Client: The target is a DUF4406 domain-containing protein from Bacillota.

Target sequence: MIDIKKTYYLAHPCTTGGKSIEENKELEKLAFEQLQENYPGVKVIRPLVLIPENKEHQEAMLKCFKLLNRCDAAIFAGHWMISKGCMMEFDFCVDNKIGVIEIGNLFSEVAV

Starting antibody Fv: VH: EVQLVQSGAEVKKPGSSVKVSCKASGGTSSIYSISWVRQAPGQGLEWMGVITFLYGFTNYAQKFQGRVTITADESTSTAYMELSSLRSEDTAVYYCARRNLGPFVPRHYYWGQGTLVTVSS VL: NFMLTQPHSVSESPGKTVTISCTRSSGKIGIFRVQWYQQRPGSAPTTVIYEDNKRPSGVPDRFSGSIDSSSNSASLTISGLKTEDEADYYCQSFDYSTLNQVFGGGTKLTVL

Co-folded model of the target and the binder:
Amino acid sequence: MIDIKKTYYLAHPCTTGGKSIEENKELEKLAFEQLQENYPGVKVIRPLVLIPENKEHQEAMLKCFKLLNRCDAAIFAGHWMISKGCMMEFDFCVDNKIGVIEIGNLFSEVAV
Amino acid sequence: EVQLVQSGAEVKKPGSSVKVSCKASGGTSSIYSISWVRQAPGQGLEWMGVITFLYGFTNYAQKFQGRVTITADESTSTAYMELSSLRSEDTAVYYCARRNLGPFVPRHYYWGQGTLVTVSS
Amino acid sequence: NFMLTQPHSVSESPGKTVTISCTRSSGKIGIFRVQWYQQRPGSAPTTVIYEDNKRPSGVPDRFSGSIDSSSNSASLTISGLKTEDEADYYCQSFDYSTLNQVFGGGTKLTVL
Repeated sequence: MIDIKKTYYLAHPCTTGGKSIEENKELEKLAFEQLQENYPGVKVIRPLVLIPENKEHQEAMLKCFKLLNRCDAAIFAGHWMISKGCMMEFDFCVDNKIGVIEIGNLFSEVAV
Repeated sequence: EVQLVQSGAEVKKPGSSVKVSCKASGGTSSIYSISWVRQAPGQGLEWMGVITFLYGFTNYAQKFQGRVTITADESTSTAYMELSSLRSEDTAVYYCARRNLGPFVPRHYYWGQGTLVTVSS
Repeated sequence: NFMLTQPHSVSESPGKTVTISCTRSSGKIGIFRVQWYQQRPGSAPTTVIYEDNKRPSGVPDRFSGSIDSSSNSASLTISGLKTEDEADYYCQSFDYSTLNQVFGGGTKLTVL
């Protein structure tokens, strides 16, 4: 499922669900740390870290798509199905045949 | 079953504008896109642009940039396409096409019945 | 930035099999999902294939879609041709760099 020779995109909500940007960044960081703990050395691209917060939403999403296109698959974490940004990333992955992985499926836990 | 019902045929003079509506019913997803596609007499399908509901995104084909505006009214599940500065070559059938987005839904297009717009002097 | 090229017309007898090609001019066809639409004379298009090879509910299994990376093309195959299959057929795909949709020029299928 995870191949440490491959590059993965970590898709996580930025402003969704009544959570602040700071709260979502902390949750994304925890997801990243969990990936590193379970798959040491896996390459993960983290758009929440790489893309400036001051970018207009469509401009930010276009940069996200450029990052996604460099990845072998995207790992979706948090309440991503109610996030506009994550849903655009999901639809981009489906349309561009980029693998989609739900993070809960990586740790032997049942996805909610 | 997703169904798309478009507004009726229109006859317009050059230089005017037209606004076509597309009302969706029966959809199972709150996240979807509405594309507008036109077909001139005897011609193929030509993509004009898209609006994605709840994402707030529009994209227009370069050919129509500056003349086309696509909007949506979420309360009525209706999308609109307005084409300004009409010319005779804008005579076409205008289709809306809806694709449900996100997981757990069939991600294919449903098409409206089409709206004939005739531009003549 | 790319074109989808289809034959202008194809014809075949009832009961036979026809294949309609959709060739991408630049970039690889296999990167993007391909849709196929049927348009009978005087009617709106309907989807017969989506995401390369999936059929919407109600589309007969004699309609199938495929991707051939070696010829950089998608194909729509209709087996057991019926006279009601006489229509124009369009392929469609996505351009991630512009978020635009691209249609092929269309193929008129005649069932003789």

Consultant: Every structure and outcome here is a computed prediction, and none has been confirmed by experiment.

Client: Numbering each chain sequentially, what does heavy-chain F57I do?

Consultant: Heavy-chain Phe57, in CDR-H2, rests against the target's Gln58 and Met88. The change is predicted to be harmful, so the starting sequence remains the working design. The variant has no reliable placement on the target, which leaves its contacts unknown. Isoleucine branches close to the backbone and may fit poorly where a flat ring lay.

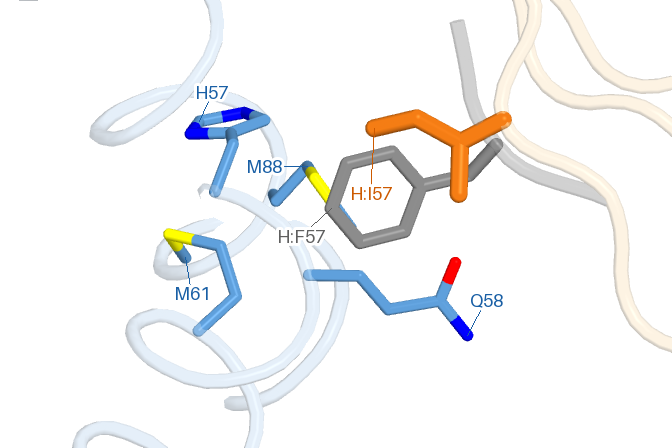
Heavy-chain F57I overlaid on the earlier pose, with the old side chain gray, the new one orange, and target His57, Gln58, Met61 and Met88 blue. Each close-up shows one of several predicted models, with close polar atoms joined by dashes; some don't hold up in repeat predictions, and the text doesn't count them.

Client: What about heavy-chain F57Q + light-chain G30E?

Consultant: This replaces the same ring along with light-chain Gly30 in CDR-L1, whose backbone hydrogen-bonds to target Lys97. Together they are predicted to be harmful, and neither is kept. No dependable pose emerges. A glutamate near a lysine might look attractive, but nothing shows a salt bridge forming, and this design cannot separate the two effects.

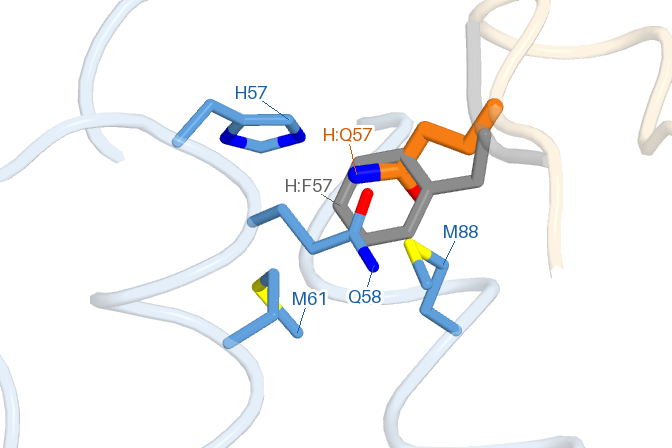
Heavy-chain F57Q overlaid on the earlier pose, beside target His57, Gln58, Met61 and Met88.

Client: And heavy-chain F57L + P103M?

Consultant: Besides Phe57, this alters heavy-chain Pro103 in CDR-H3, which lies against target Met87 and Phe90. The pair is predicted to be harmful and is dropped. How it would dock is uncertain. Both replacements are hydrophobic, so greasiness alone seems insufficient at one or both positions.

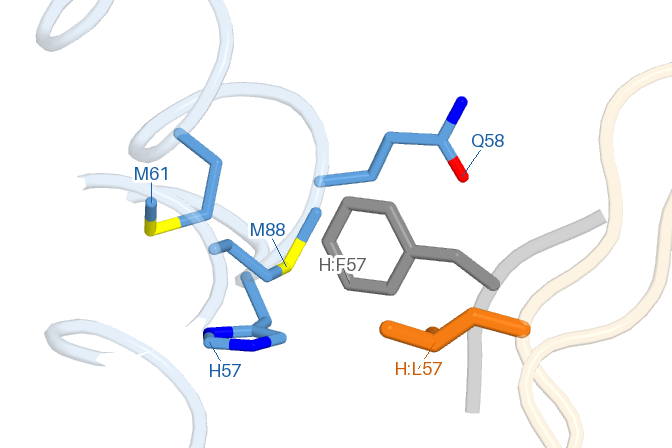
Heavy-chain F57L overlaid on the earlier pose, beside target His57, Gln58, Met61 and Met88.

Client: How does light-chain I31G fare?

Consultant: Light-chain Ile31, in CDR-L1, only grazes target Asn96 and Lys97. Removing its side chain is predicted to be harmful, so the working design stands. The variant finds no convincing pose, and such faint contacts do not explain the loss. Glycine may loosen a loop whose neighboring residues engage the target.

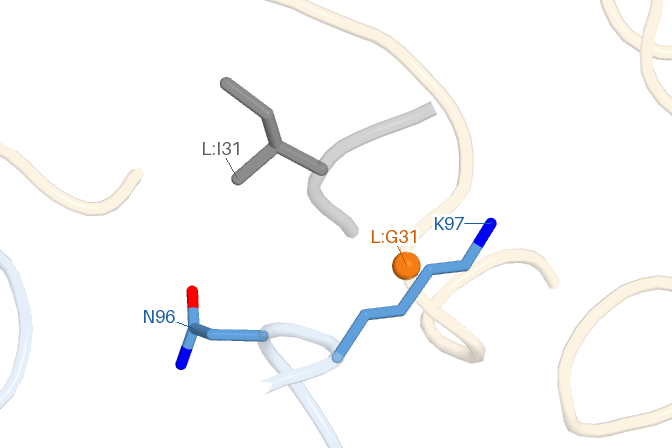
Light-chain I31G overlaid on the earlier pose, near target Asn96 and Lys97.

Client: What happens with light-chain I31S + Y96V?

Consultant: Ile31 has those same glancing contacts, while light-chain Tyr96, in CDR-L3, leans on target Asn69 and Phe92. This combination is predicted to be helpful and becomes the working design. Val96 retains both of the tyrosine's partners, and Ser31 brushes target Asp95, Asn96 and Lys97. Nearby, light-chain Leu99 loses its close fit against target Phe65. Smaller side chains may let the loops settle more comfortably, but the contacts show no clear gain, and neither change can take the credit alone.

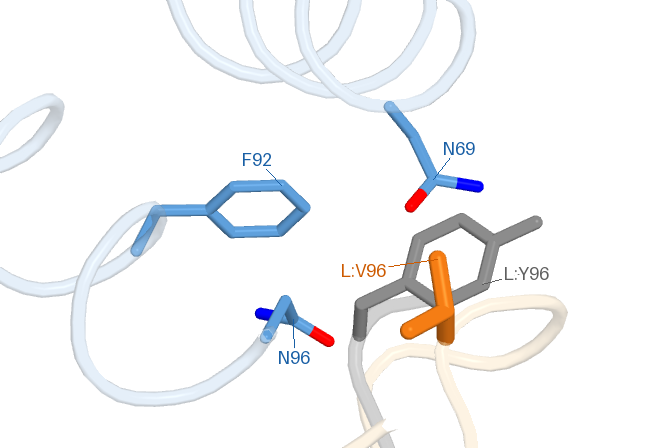
Light-chain Y96V with target Asn69, Phe92 and Asn96.

Client: From there, what does heavy-chain L54I do?

Consultant: In the working design, heavy-chain Leu54 of CDR-H2 sits against target Lys84. The swap is predicted to be harmless but brings no gain, so leucine stays. Ile54 makes no consistent contact with the target, suggesting that the leucine's packing contributes little.

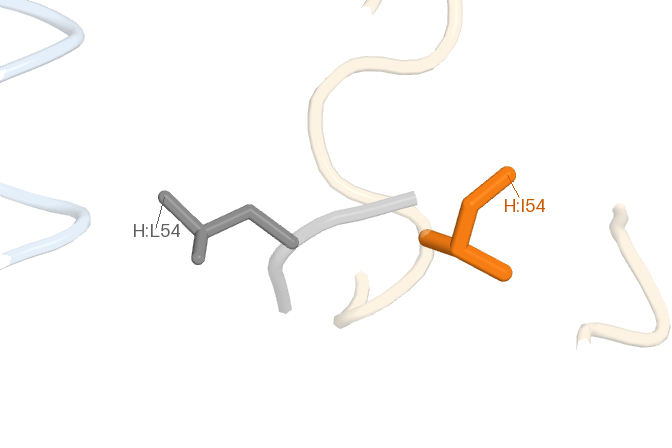
Heavy-chain L54I, with the earlier binder overlaid on the new pose and no target residue close enough to draw.

Client: How about heavy-chain T58S + P103F?

Consultant: Heavy-chain Thr58, in CDR-H2, hydrogen-bonds through its backbone to target Gln58, and Pro103 still meets target Met87 and Phe90. These changes are predicted to be very harmful, and both are discarded. There is no trustworthy pose to inspect. Serine could in principle keep a backbone bond, so I suspect the exchange of a compact, loop-stiffening proline for a bulky ring, though the pairing leaves that unproven.

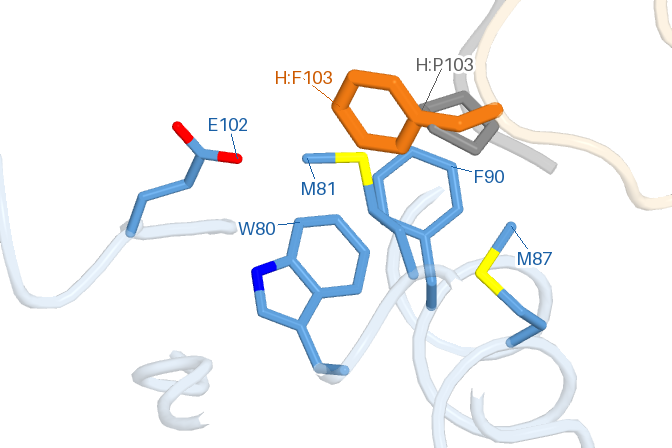
Heavy-chain P103F overlaid on the earlier pose, among target Trp80, Met81, Met87 and Phe90.

Client: What is the effect of heavy-chain Y55R?

Consultant: Heavy-chain Tyr55, also in CDR-H2, nestles against target His57 and Lys84. Arginine here is predicted to be strongly harmful, so tyrosine is retained. The variant cannot be placed with confidence. A plausible reason is that it gives up a broad aromatic surface while bringing positive charge close to the target's lysine.

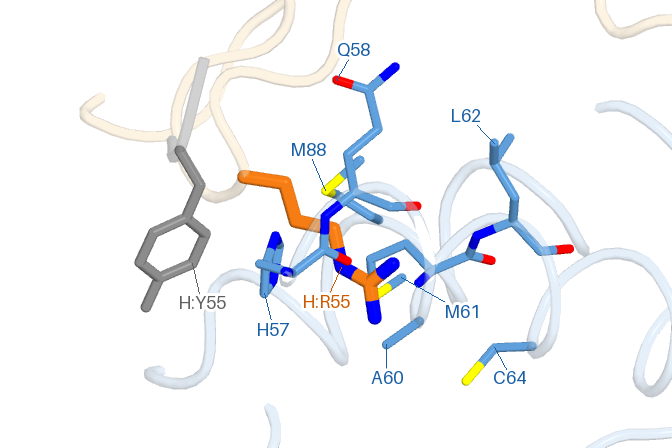
Heavy-chain Y55R overlaid on the earlier pose, with target residues including His57, Gln58, Met61 and Met88.

Client: And light-chain E51T?

Consultant: Light-chain Glu51, in CDR-L2, lies near target Asp95, another negative charge. The change is predicted to be harmful and is not carried forward. Thr51 has no lasting target contact, and light-chain Arg33 loses both its hydrogen bond to the backbone of target Val94 and its packing against target Lys97. The glutamate may hold that arginine in position, a service worth more than relief from charge repulsion.

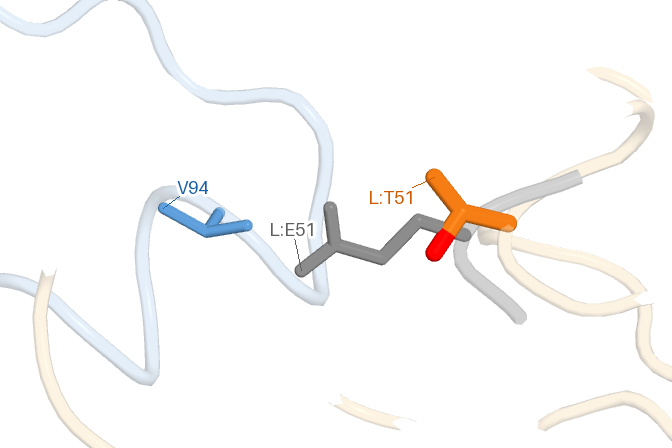
Light-chain E51T with target Val94.

Client: What comes of heavy-chain R107W?

Consultant: Heavy-chain Arg107, in CDR-H3, forms salt bridges with target Asp91 and Asp95 and presses against Asp91 and Val94. Tryptophan is predicted to be severely harmful, leaving the working design as it is. No credible binding arrangement appears. The two aspartates lie about a helical turn apart, and a neutral ring probably cannot replace a flexible, positive side chain that reaches both.

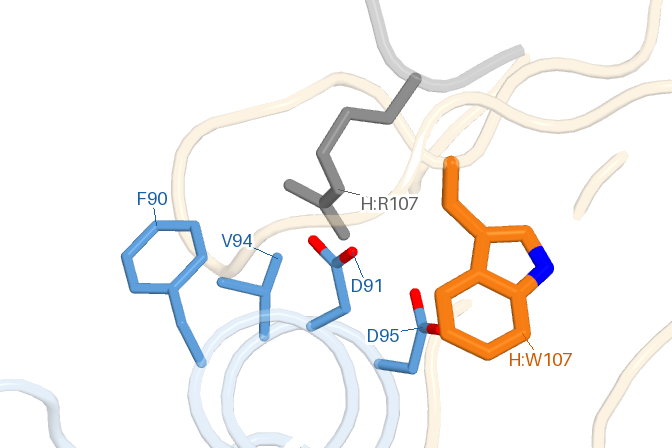
Heavy-chain R107W overlaid on the earlier pose, facing target Phe90, Asp91, Val94 and Asp95.

Client: What about heavy-chain G102V?

Consultant: The backbone of heavy-chain Gly102, in CDR-H3, hydrogen-bonds to target Asp91. Adding a side chain in the form of valine is predicted to be very harmful, so glycine stays. The new contacts are too uncertain to describe. Valine may crowd the target helix, or resist a backbone turn that glycine adopts easily.

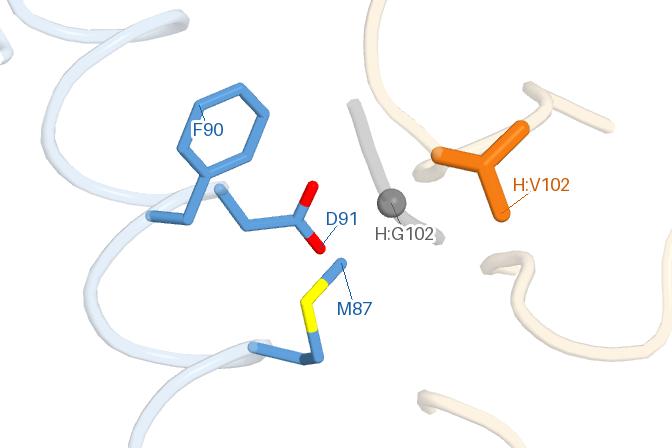
Heavy-chain G102V with target Met87, Phe90 and Asp91.

Client: How does heavy-chain F57Q do by itself in this working design?

Consultant: Here Phe57 touches target Gln58, Leu62 and Met88. The change is predicted to be harmless, with no advantage, and phenylalanine is kept. The antibody shifts its pose: Gln57 hydrogen-bonds to target Asn69, while heavy-chain Thr58 loses its backbone bond to target Gln58. A new polar contact may offset the lost ones, so the ring is not indispensable. The earlier design containing F57Q had a different light chain, which prevents a clean comparison.

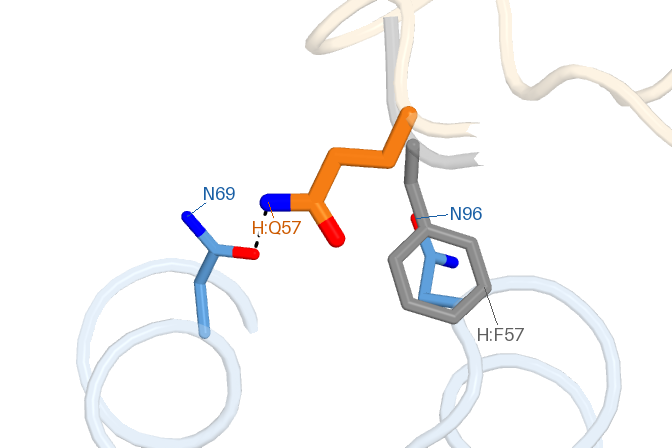
Heavy-chain F57Q near target Asn69 and Asn96, with the earlier binder overlaid on the new pose.

Client: And light-chain L99I?

Consultant: Light-chain Leu99, in CDR-L3, now only skims target Leu62, Phe65 and Phe92. Its isomer is predicted to be harmful and is set aside. The pose becomes uncertain, and the slight original contacts offer little explanation. Moving the branch nearer the backbone may disturb the loop or its fit to this hydrophobic patch.

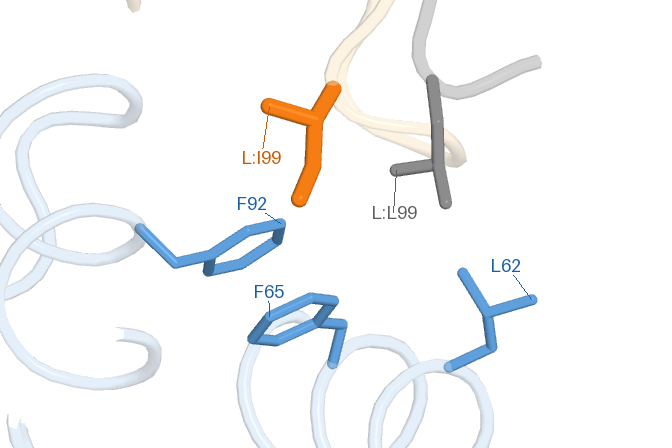
Light-chain L99I with target Leu62, Phe65 and Phe92.

Client: What does light-chain F32V do?

Consultant: Light-chain Phe32, in CDR-L1, lies across target Asp95 and Asn96. Valine is predicted to be helpful, and it joins the working design. Val32 keeps the contact with Asn96 but no longer packs against Asp95. Perhaps a large hydrophobic ring suits this polar spot poorly, and trimming it leaves the aspartate more room for water or charged partners.

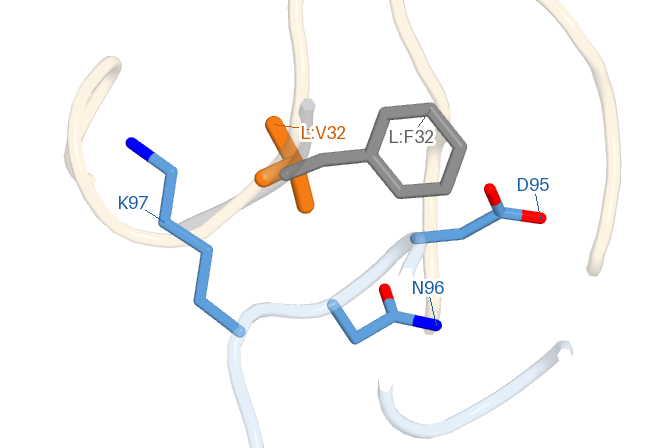
Light-chain F32V with target Asp95, Asn96 and Lys97.

Client: How about heavy-chain R107N?

Consultant: Arg107 still bridges target Asp91 and Asp95 and touches Val94. This change is predicted to be highly harmful, so arginine remains. The variant has no well-defined position on the target. Asparagine can hydrogen-bond, but it is short and uncharged. Taken with the tryptophan result, this suggests that neither polarity nor bulk substitutes for a long side chain with positive charge.

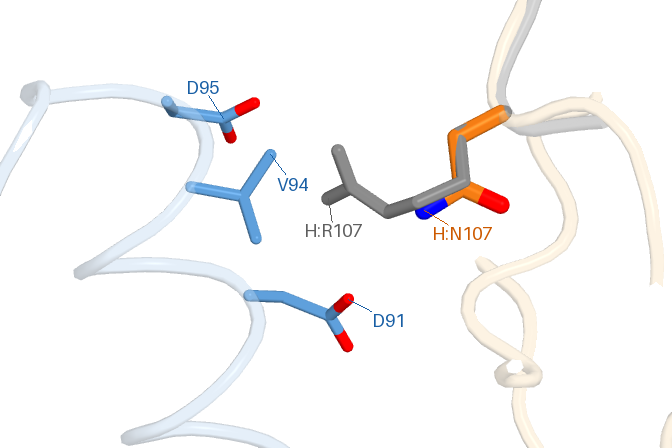
Heavy-chain R107N overlaid on the earlier pose, facing target Asp91, Val94 and Asp95.

Client: What happens with heavy-chain L54G?

Consultant: In this working design, Leu54 makes only marginal contact with target Lys84. Glycine is predicted to be very helpful and is adopted. Its backbone hydrogen-bonds to Lys84. Heavy-chain Ile31 also gains packing against that lysine, and heavy-chain Tyr55 against target His57 and Met61, although heavy-chain Gly102 loses its bond to target Asp91. Since isoleucine made no difference here, shedding bulk or gaining backbone freedom probably lets the loop and its neighbors sit closer.

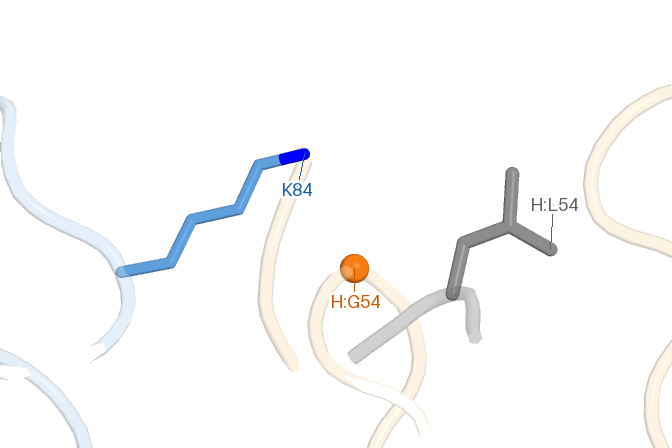
Heavy-chain L54G with target Lys84.

Client: Which design is best overall?

Consultant: The one carrying heavy-chain L54G with light-chain I31S + F32V + Y96V. It is predicted to be far better than the start, and its interface is modelled with confidence.

Its sequence: VH: EVQLVQSGAEVKKPGSSVKVSCKASGGTSSIYSISWVRQAPGQGLEWMGVITFGYGFTNYAQKFQGRVTITADESTSTAYMELSSLRSEDTAVYYCARRNLGPFVPRHYYWGQGTLVTVSS VL: NFMLTQPHSVSESPGKTVTISCTRSSGKIGSVRVQWYQQRPGSAPTTVIYEDNKRPSGVPDRFSGSIDSSSNSASLTISGLKTEDEADYYCQSFDVSTLNQVFGGGTKLTVL

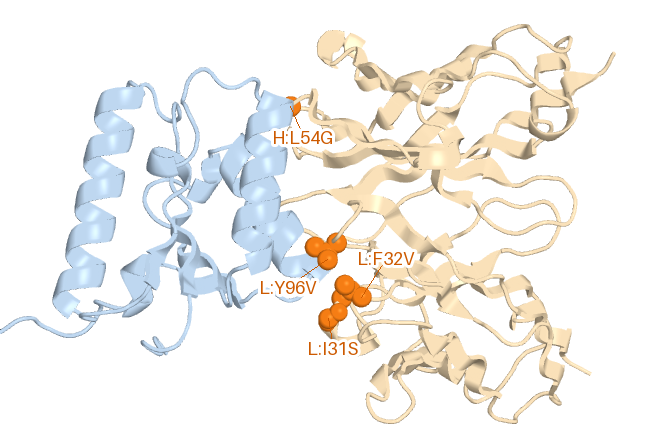
The whole final complex, with the target pale blue, the binder pale orange, and side chains that differ from the start as orange spheres.

Client: So what does this target want from a binder?

Consultant: The predictions favor positive charge facing target Asp91 and Asp95. Heavy-chain Arg99 and Arg107 each bridge both, though only Arg107 is varied in these designs. The neighboring helical surface takes hydrophobic side chains of particular shapes: heavy-chain Tyr55 and Phe57 around target Met61 and Met88, heavy-chain Pro103 against target Trp80, Met87 and Phe90, and light-chain Val96 and Leu99 around target Phe92. Target Lys97 is held by the backbone of light-chain Gly30 and a salt bridge from light-chain Asp52, while light-chain Glu51 seems to support the contacts of light-chain Arg33.

Elsewhere the predictions favor small residues: glycine at heavy-chain 54 and 102, and valine over phenylalanine at light-chain 32. Smaller is not always better, as glycine at light-chain 31 shows. They also disfavor neutral replacements for heavy-chain Arg107, arginine at heavy-chain 55, isoleucine at heavy-chain 57 or light-chain 99, and threonine at light-chain 51. Replacing heavy-chain Pro103 looks risky too, though that evidence comes only from paired changes.